Scientist: The target is a DUF6984 family protein from Burkholderiaceae.

Its sequence: MKFKLQGICMINDKWAVRDNEIELIRALLNHAFPGDDAFSIQVDQMEMMLSFNHDDTILKIGFGSSYQQFRNQVIRPKLSGSIEASGIDSDGGVVNVILWITDGEIKELEFLRPDSKPVQRQPRAGDLTDFQRAI

The starting minibinder: MSVRYQFFRRMGKRFGQVLREQGLYLLTKEEEFELFKAFVDNFKKEAGGDYDFIPPIDDPNDPIVQEIFANLQKVFAAEIAAAKAAQ

Predicted structure:
Amino acid sequence: MKFKLQGICMINDKWAVRDNEIELIRALLNHAFPGDDAFSIQVDQMEMMLSFNHDDTILKIGFGSSYQQFRNQVIRPKLSGSIEASGIDSDGGVVNVILWITDGEIKELEFLRPDSKPVQRQPRAGDLTDFQRAI
Amino acid sequence: MSVRYQFFRRMGKRFGQVLREQGLYLLTKEEEFELFKAFVDNFKKEAGGDYDFIPPIDDPNDPIVQEIFANLQKVFAAEIAAAKAAQ
Repeated sequence: MKFKLQGICMINDKWAVRDNEIELIRALLNHAFPGDDAFSIQVDQMEMMLSFNHDDTILKIGFGSSYQQFRNQVIRPKLSGSIEASGIDSDGGVVNVILWITDGEIKELEFLRPDSKPVQRQPRAGDLTDFQRAI
Repeated sequence: MSVRYQFFRRMGKRFGQVLREQGLYLLTKEEEFELFKAFVDNFKKEAGGDYDFIPPIDDPNDPIVQEIFANLQKVFAAEIAAAKAAQ
């Protein structure tokens, strides 16, 4: 019998970007790239989150229509990787908060427990510790 | 720590969620790797090219894969023991 992988999770849901998500992304970027103008532009241009899974922990960043006029200023080839920190779930468990970047462009905010349990709540930016970068 | 390592660590944890949801605790090492590879390939496809710069893992003996599967064994130790006892 074929075991079922998470096969077809295009867009599960979408919403206007939330203040907590902005604060998390800012905290990660300010730690890794303090004062960076290209990332500041991108944060200001975020409009939507597009959730790619059932518990809303794989969130692609959707930019507004104005963003296209800035895109050539923010693209930086090979500046690709991740910035992460540890936050706290509602049960006190650790949640990794990860911002994925491709060619200088912020792409995805991800929440993921090291114990592979479901994430119950987005961590707050004030709770972030253990900042790491792979970029 | 390399972005490739971080990406595959992420994939391991996501794969673990699927294994937990489906109760799949008794996969052989070959089955586990084949399913993990298929899981990663599909994730990259659905991400629309955002992670294409990350080289694939094609060797089941790759240290990254070994670390991921060792961690899954650790995280699921009780569930694996229960599944073996029920055979």

Every structure and binding outcome here comes from prediction, not measurement.

The first step makes G16N and R20S in binder helix 1. What happens?

Colleague: G16 only grazes target S116, while R20 hydrogen-bonds to the backbone of target D115 and S116. The pair is expected to hurt badly, and no reliable binding arrangement emerges. Serine is probably too short to reach that loop, though asparagine could also crowd it.

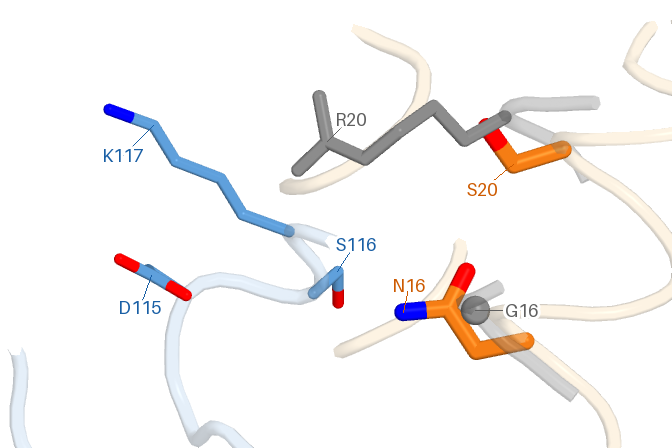
R20S and G16N near target D115, S116 and K117, with old side chains gray, new ones orange and target residues blue. Dashes in these pictures mark polar contacts in a single prediction; the text goes by what most predictions agree on, which may be fewer bonds.

Scientist: Back on the starting design, what about Q6N and K45D?

Colleague: Q6, in helix 1, hydrogen-bonds to target E84, and K45, in helix 2, has no lasting target contact. This step is expected to hurt. N6 merely brushes target S82, W100 and A134, suggesting that the shorter amide cannot reach E84. Aspartate may also weaken helix 2.

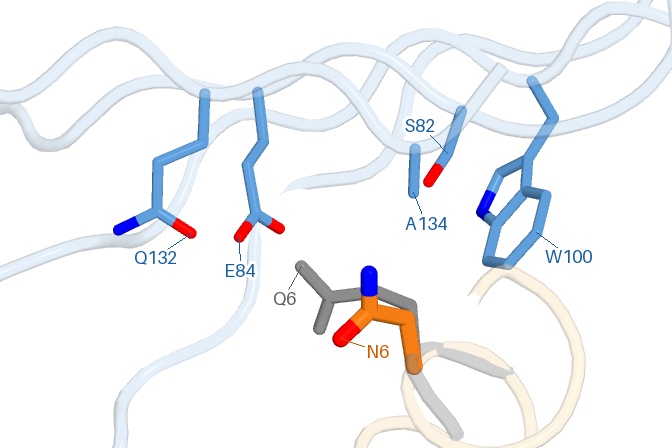
Q6N among target S82, E84, W100 and A134.

Scientist: And Q22W with F53L?

Colleague: Q22, in helix 1, rests against target F3 and K4 and hydrogen-bonds to the K4 backbone. F53, in a binder loop, lies against target S80. These mutations are expected to hurt severely, leaving the binder's placement uncertain. Tryptophan may be too bulky, or leucine a poor substitute for a flat ring.

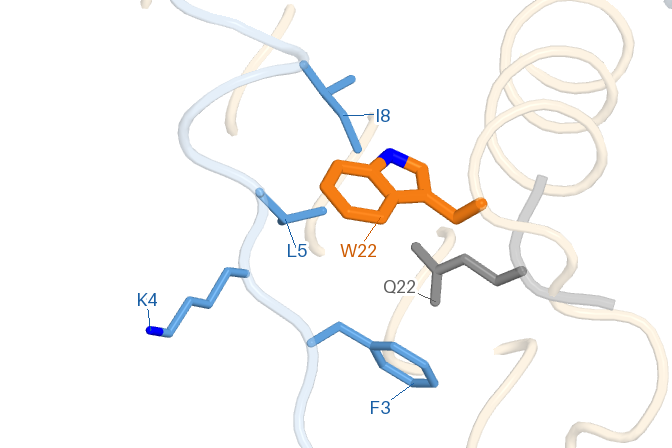
Q22W beside target F3, K4, L5 and I8.

Scientist: How does Q22N fare alongside F43Y?

Colleague: Besides the glutamine at target F3 and K4, this replaces a helix 2 ring that touches target I58. It is expected to hurt. Y43 keeps I58 and adds target I8 and C9, but N22 hardly reaches K4, and binder V18 leaves F3. The lost contacts may outweigh the added packing.

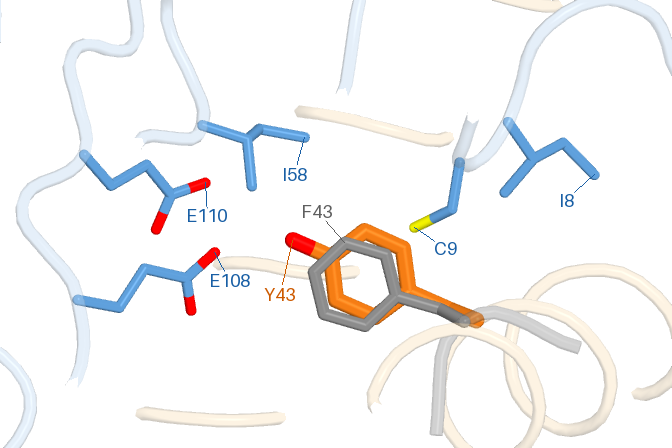
F43Y with target I8, C9 and I58.

Scientist: Suppose the mutations are R20E and Q22I.

Colleague: Both original residues bond to target backbone, R20 at D115 and S116, and Q22 at K4. Replacing them is expected to hurt. I22 still touches target F3, but E20 has no steady partner, and the binder shifts, pulling its K13 off target N96 and P114. Glutamate cannot donate arginine's hydrogen bonds and may be repelled by D115.

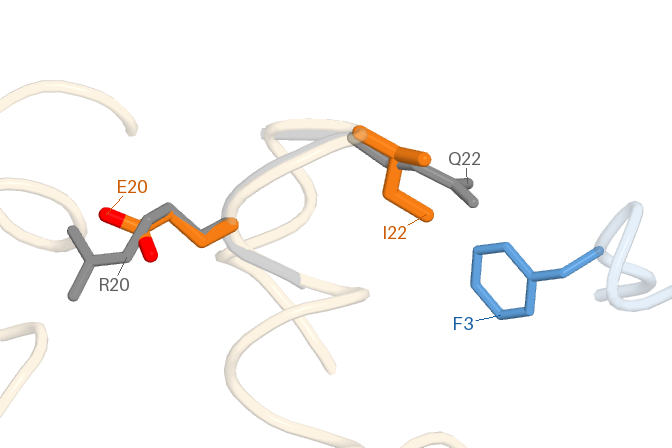
Q22I and R20E with target F3, the old binder overlaid on the new pose.

Scientist: What do R20H and A47D do?

Colleague: R20 holds the target's D115 loop, and A47, in helix 2, hydrogen-bonds through its backbone to target K60. The combination is expected to hurt greatly, with no dependable pose. An aspartate near a lysine sounds attractive, but it favors helices less than alanine does, and histidine lacks arginine's reach. Either could be responsible.

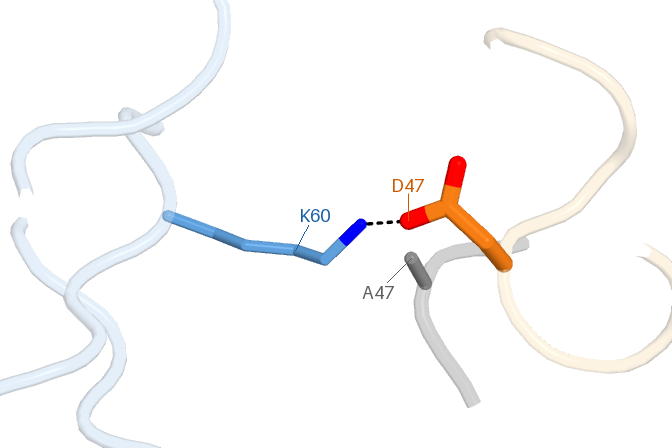
A47D next to target K60.

Scientist: What about V18S together with K44L?

Colleague: V18, in helix 1, leans on target F3, while K44, in helix 2, makes no sustained target contact. This is expected to help, and it becomes the best design so far. S18 just skims target K4, and L44 stays off the target. Elsewhere, binder R20 gains target K117 and binder F53 gains target G81, although binder Q6 loses its bond to E84. The mutated residues' own contacts don't explain the gain.

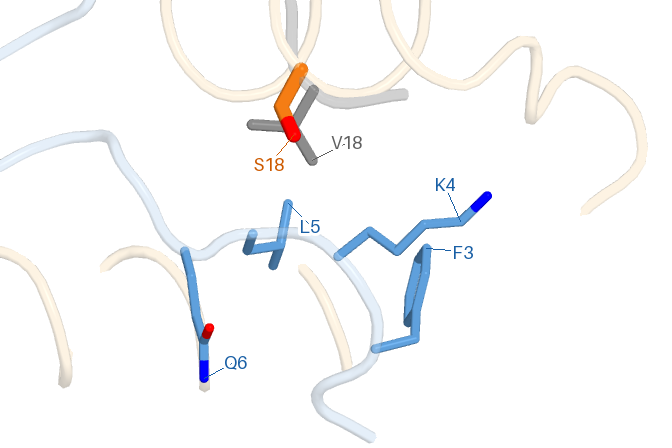
V18S near target F3, K4, L5 and Q6.

Scientist: With S18 and L44 carried forward, what comes of Q22N and F53A?

Colleague: Q22 still holds target F3 and K4, and F53 now covers target S80, G81 and T102. Shortening both is expected to hurt. N22 only grazes target L5, and A53 loses touch. Binder F7 also leaves target W100, and binder D50 loses its backbone bond to T102, so the ring may brace that whole area.

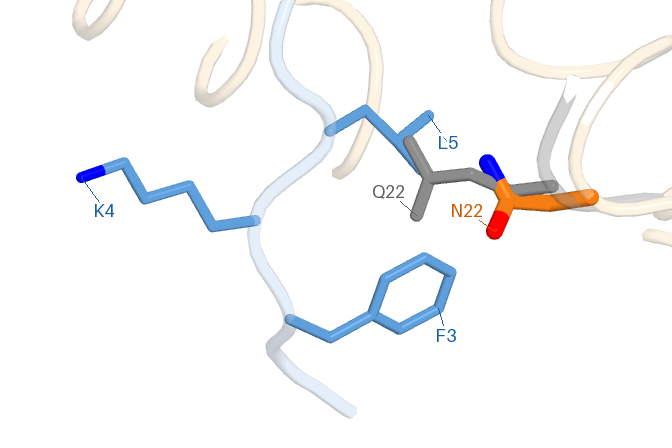
Q22N beside target F3, K4 and L5.

Scientist: And if Q6P accompanies F53S?

Colleague: Binder Q6 now lightly touches target S82, E84, Q132 and A134, and F53 supplies the loop packing just described. The mutations are expected to hurt a great deal, and no convincing complex forms in the prediction. Proline probably disrupts helix 1, while serine gives up the ring's broad surface.

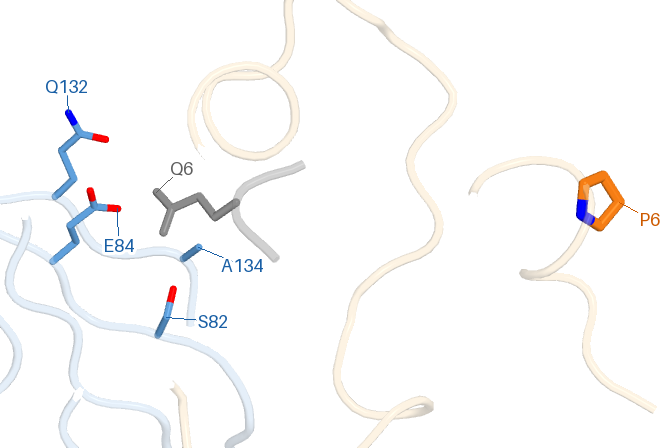
Q6P near target S82, E84, Q132 and A134, the variant overlaid on the earlier pose.

Scientist: How about R14K and R20F, both in helix 1?

Colleague: R14 forms a salt bridge with target E110, bonds to the T57 side chain and the T57 and F111 backbones, and lies against I58 and L112. R20 holds target D115, S116 and K117. The step is expected to hurt. K14 preserves much of the network, including the salt bridge, but loses L112 and the T57 backbone bond. F20 finds no stable contact. Arginine's branched, hydrogen-donating tip probably suits both sites.

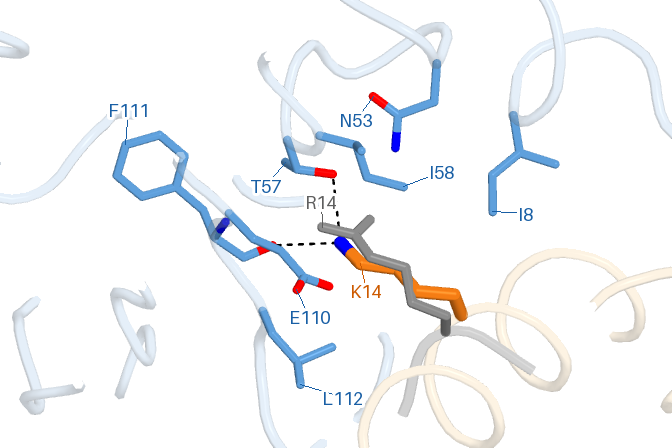
R14K among target T57, I58, E110, F111 and L112.

Scientist: What if Q17R comes with S18V, restoring the valine?

Colleague: In helix 1, Q17 rests on target S116 and S18 skims target K4. Together the mutations are expected to hurt. The binder adopts a different pose, with V18 on target I8 and R17 engaging target E110, F111 and L112. Those are binder R14's partners in the best design so far, so the new arginine may compete for its site.

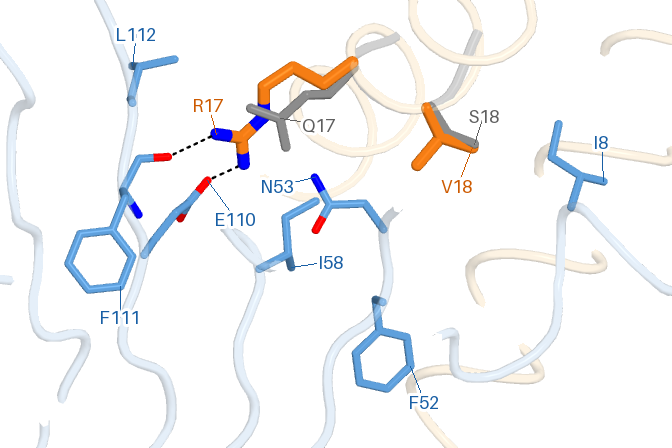
Q17R and S18V with target I8, I58, E110, F111 and L112, the old binder overlaid on the new pose.

Scientist: What is the prediction for V3M and R14V?

Colleague: V3, early in helix 1, touches target G81 and A134, and R14 makes the network around target E110. This pair is expected to hurt sharply, with no trustworthy placement. Valine can supply neither the salt bridge nor the side-chain hydrogen bonds, a likely cause, though methionine's share is unknown.

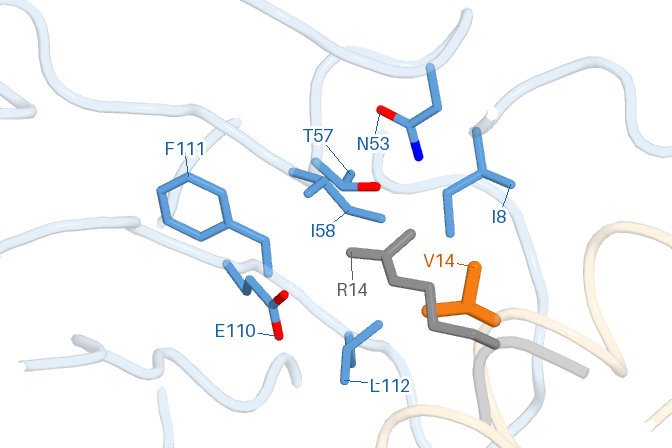
R14V facing target T57, I58, E110, F111 and L112.

Scientist: What happens with Q22S and F53T?

Colleague: Q22 touches target F3 and K4, and F53 lies over target S80, G81 and T102. This step is expected to hurt. S22 keeps F3 and the bond to the K4 backbone, but T53 has no lasting contact. As in the step with F53A, binder F7 leaves target W100 and binder D50 loses its bond to T102, which points toward the missing ring.

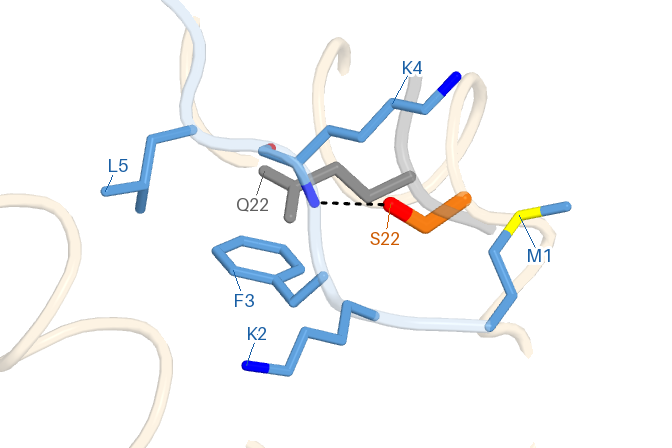
Q22S beside target F3, K4 and L5.

Scientist: And F7D with N71M?

Colleague: F7, in helix 1, sits against target W100, while N71, in helix 3, brushes target P114. The mutations are expected to hurt heavily, and the pose becomes uncertain. Putting a charge against tryptophan in place of an aromatic ring plausibly costs hydrophobic packing, but N71M may contribute.

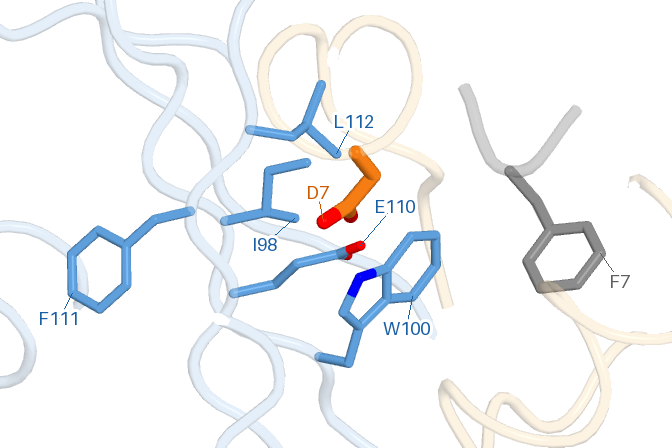
F7D near target I98, W100 and L112, the variant overlaid on the earlier pose.

Scientist: Where do K13Y and Q22K lead?

Colleague: K13, in helix 1, hydrogen-bonds to target N96, touches L112 and P114, and bonds through its backbone to S116. Q22 holds target F3 and K4. The change is expected to help, giving a new best design so far. Y13 gives up N96 but keeps the backbone bond and spreads over target L112, R113 and P114, while K22 settles against target L5. The ring may fit this loop better, though neither mutation is tested alone. Evidently the bond to K4 can be spared.

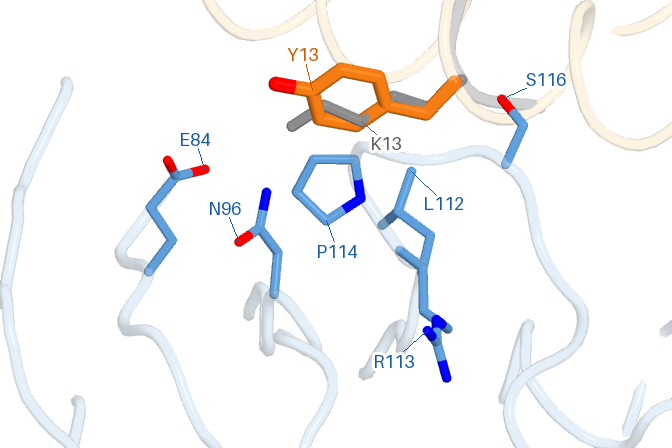
K13Y among target N96, L112, R113, P114 and S116.

Scientist: Building on Y13 and K22, what about S18V and A47S?

Colleague: S18 now grazes target L5, and A47 grazes target K60. This step is expected to help, and both mutations are kept. V18 packs against L5, whereas S47 remains marginal at K60. Valine's nonpolar surface is a plausible reason, but its value seems to depend on its neighbors, since the same reversal fares poorly alongside Q17R and an earlier gain comes with its removal.

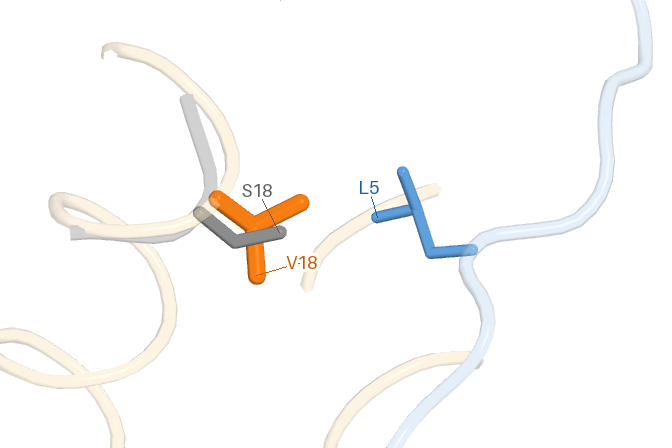
S18V beside target L5.

Scientist: How do G12L and Y13R turn out?

Colleague: G12, in helix 1, scarcely meets target S116, and Y13 covers target L112 through P114. Replacing them is expected to hurt. L12 makes no steady contact, and R13 keeps L112, P114 and the S116 bond but loses target R113. A positive charge may suit that neighbor less than a ring does, although leucine could also be at fault.

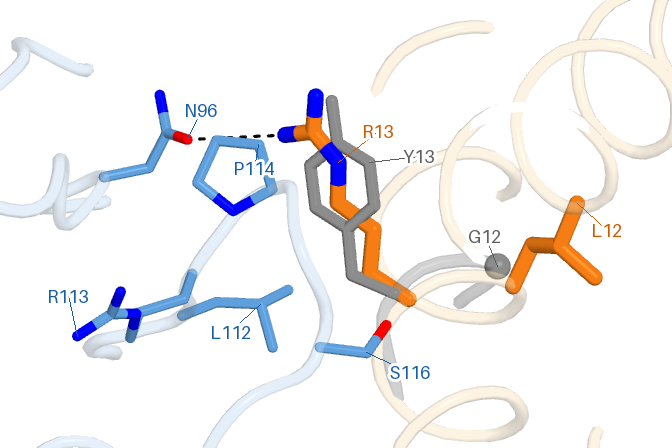
Y13R and G12L near target L112, R113, P114 and S116.

Scientist: And R9P with L35E?

Colleague: R9, in helix 1, forms a salt bridge with target E84, and L35, in helix 2, nestles against target F3 and L5. The pair is expected to hurt badly. P9 loses contact, and binder R10 swings from target W100 and E108 toward E84. E35 keeps its neighbors and even bonds to the F3 backbone. Proline probably distorts the helix, and burying glutamate among nonpolar groups may add a cost.

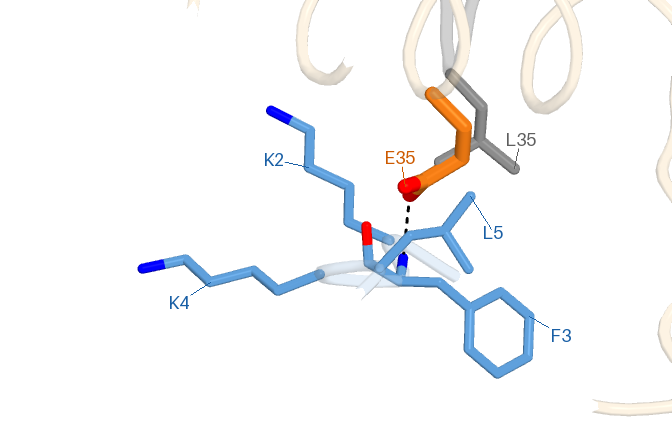
L35E beside target K2, F3, K4 and L5.

Scientist: Which design is best overall?

Colleague: The one carrying K13Y, Q22K, K44L and A47S, with V18 restored. It is predicted to bind far better than the start, with a confidently modelled interface.

Its sequence: MSVRYQFFRRMGYRFGQVLREKGLYLLTKEEEFELFKAFVDNFLKESGGDYDFIPPIDDPNDPIVQEIFANLQKVFAAEIAAAKAAQ

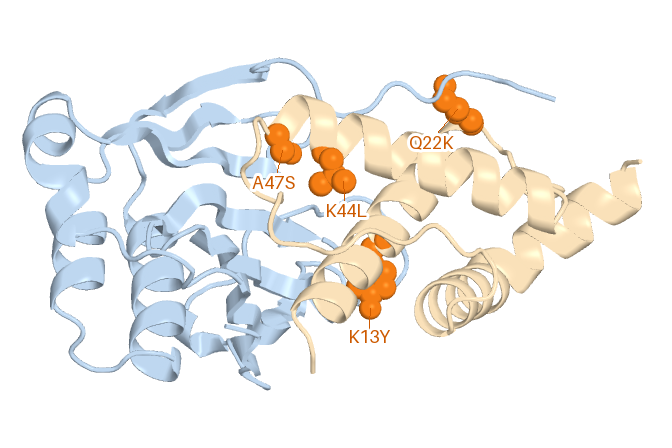
The final complex, with the target pale blue, the binder pale orange and side chains that differ from the start as orange spheres.

Scientist: So what does this target want from a binder?

Colleague: The predictions favor an unbroken helix 1 presenting arginines: R9 to target E84, R10 to target E108 and E110, R14 to E110 and nearby backbone, and R20 to the backbone of target D115 and S116. They favor aromatic rings too, with binder F7 and Y51 on target W100, binder Y13 over target L112 through P114, and binder F53 at target S80, G81 and T102. The target's F3 and L5 patch suits nonpolar surface, supplied by binder F15, V18, L35 and probably the stem of K22, while acidic binder D50 meets target K60 and K107.

Because the mutations come in pairs, individual blame is tentative. Still, the predictions argue against prolines in helix 1, acids at binder positions 7 and 35, a smaller residue at 53, an extra arginine at 17, and replacing R14 or R20.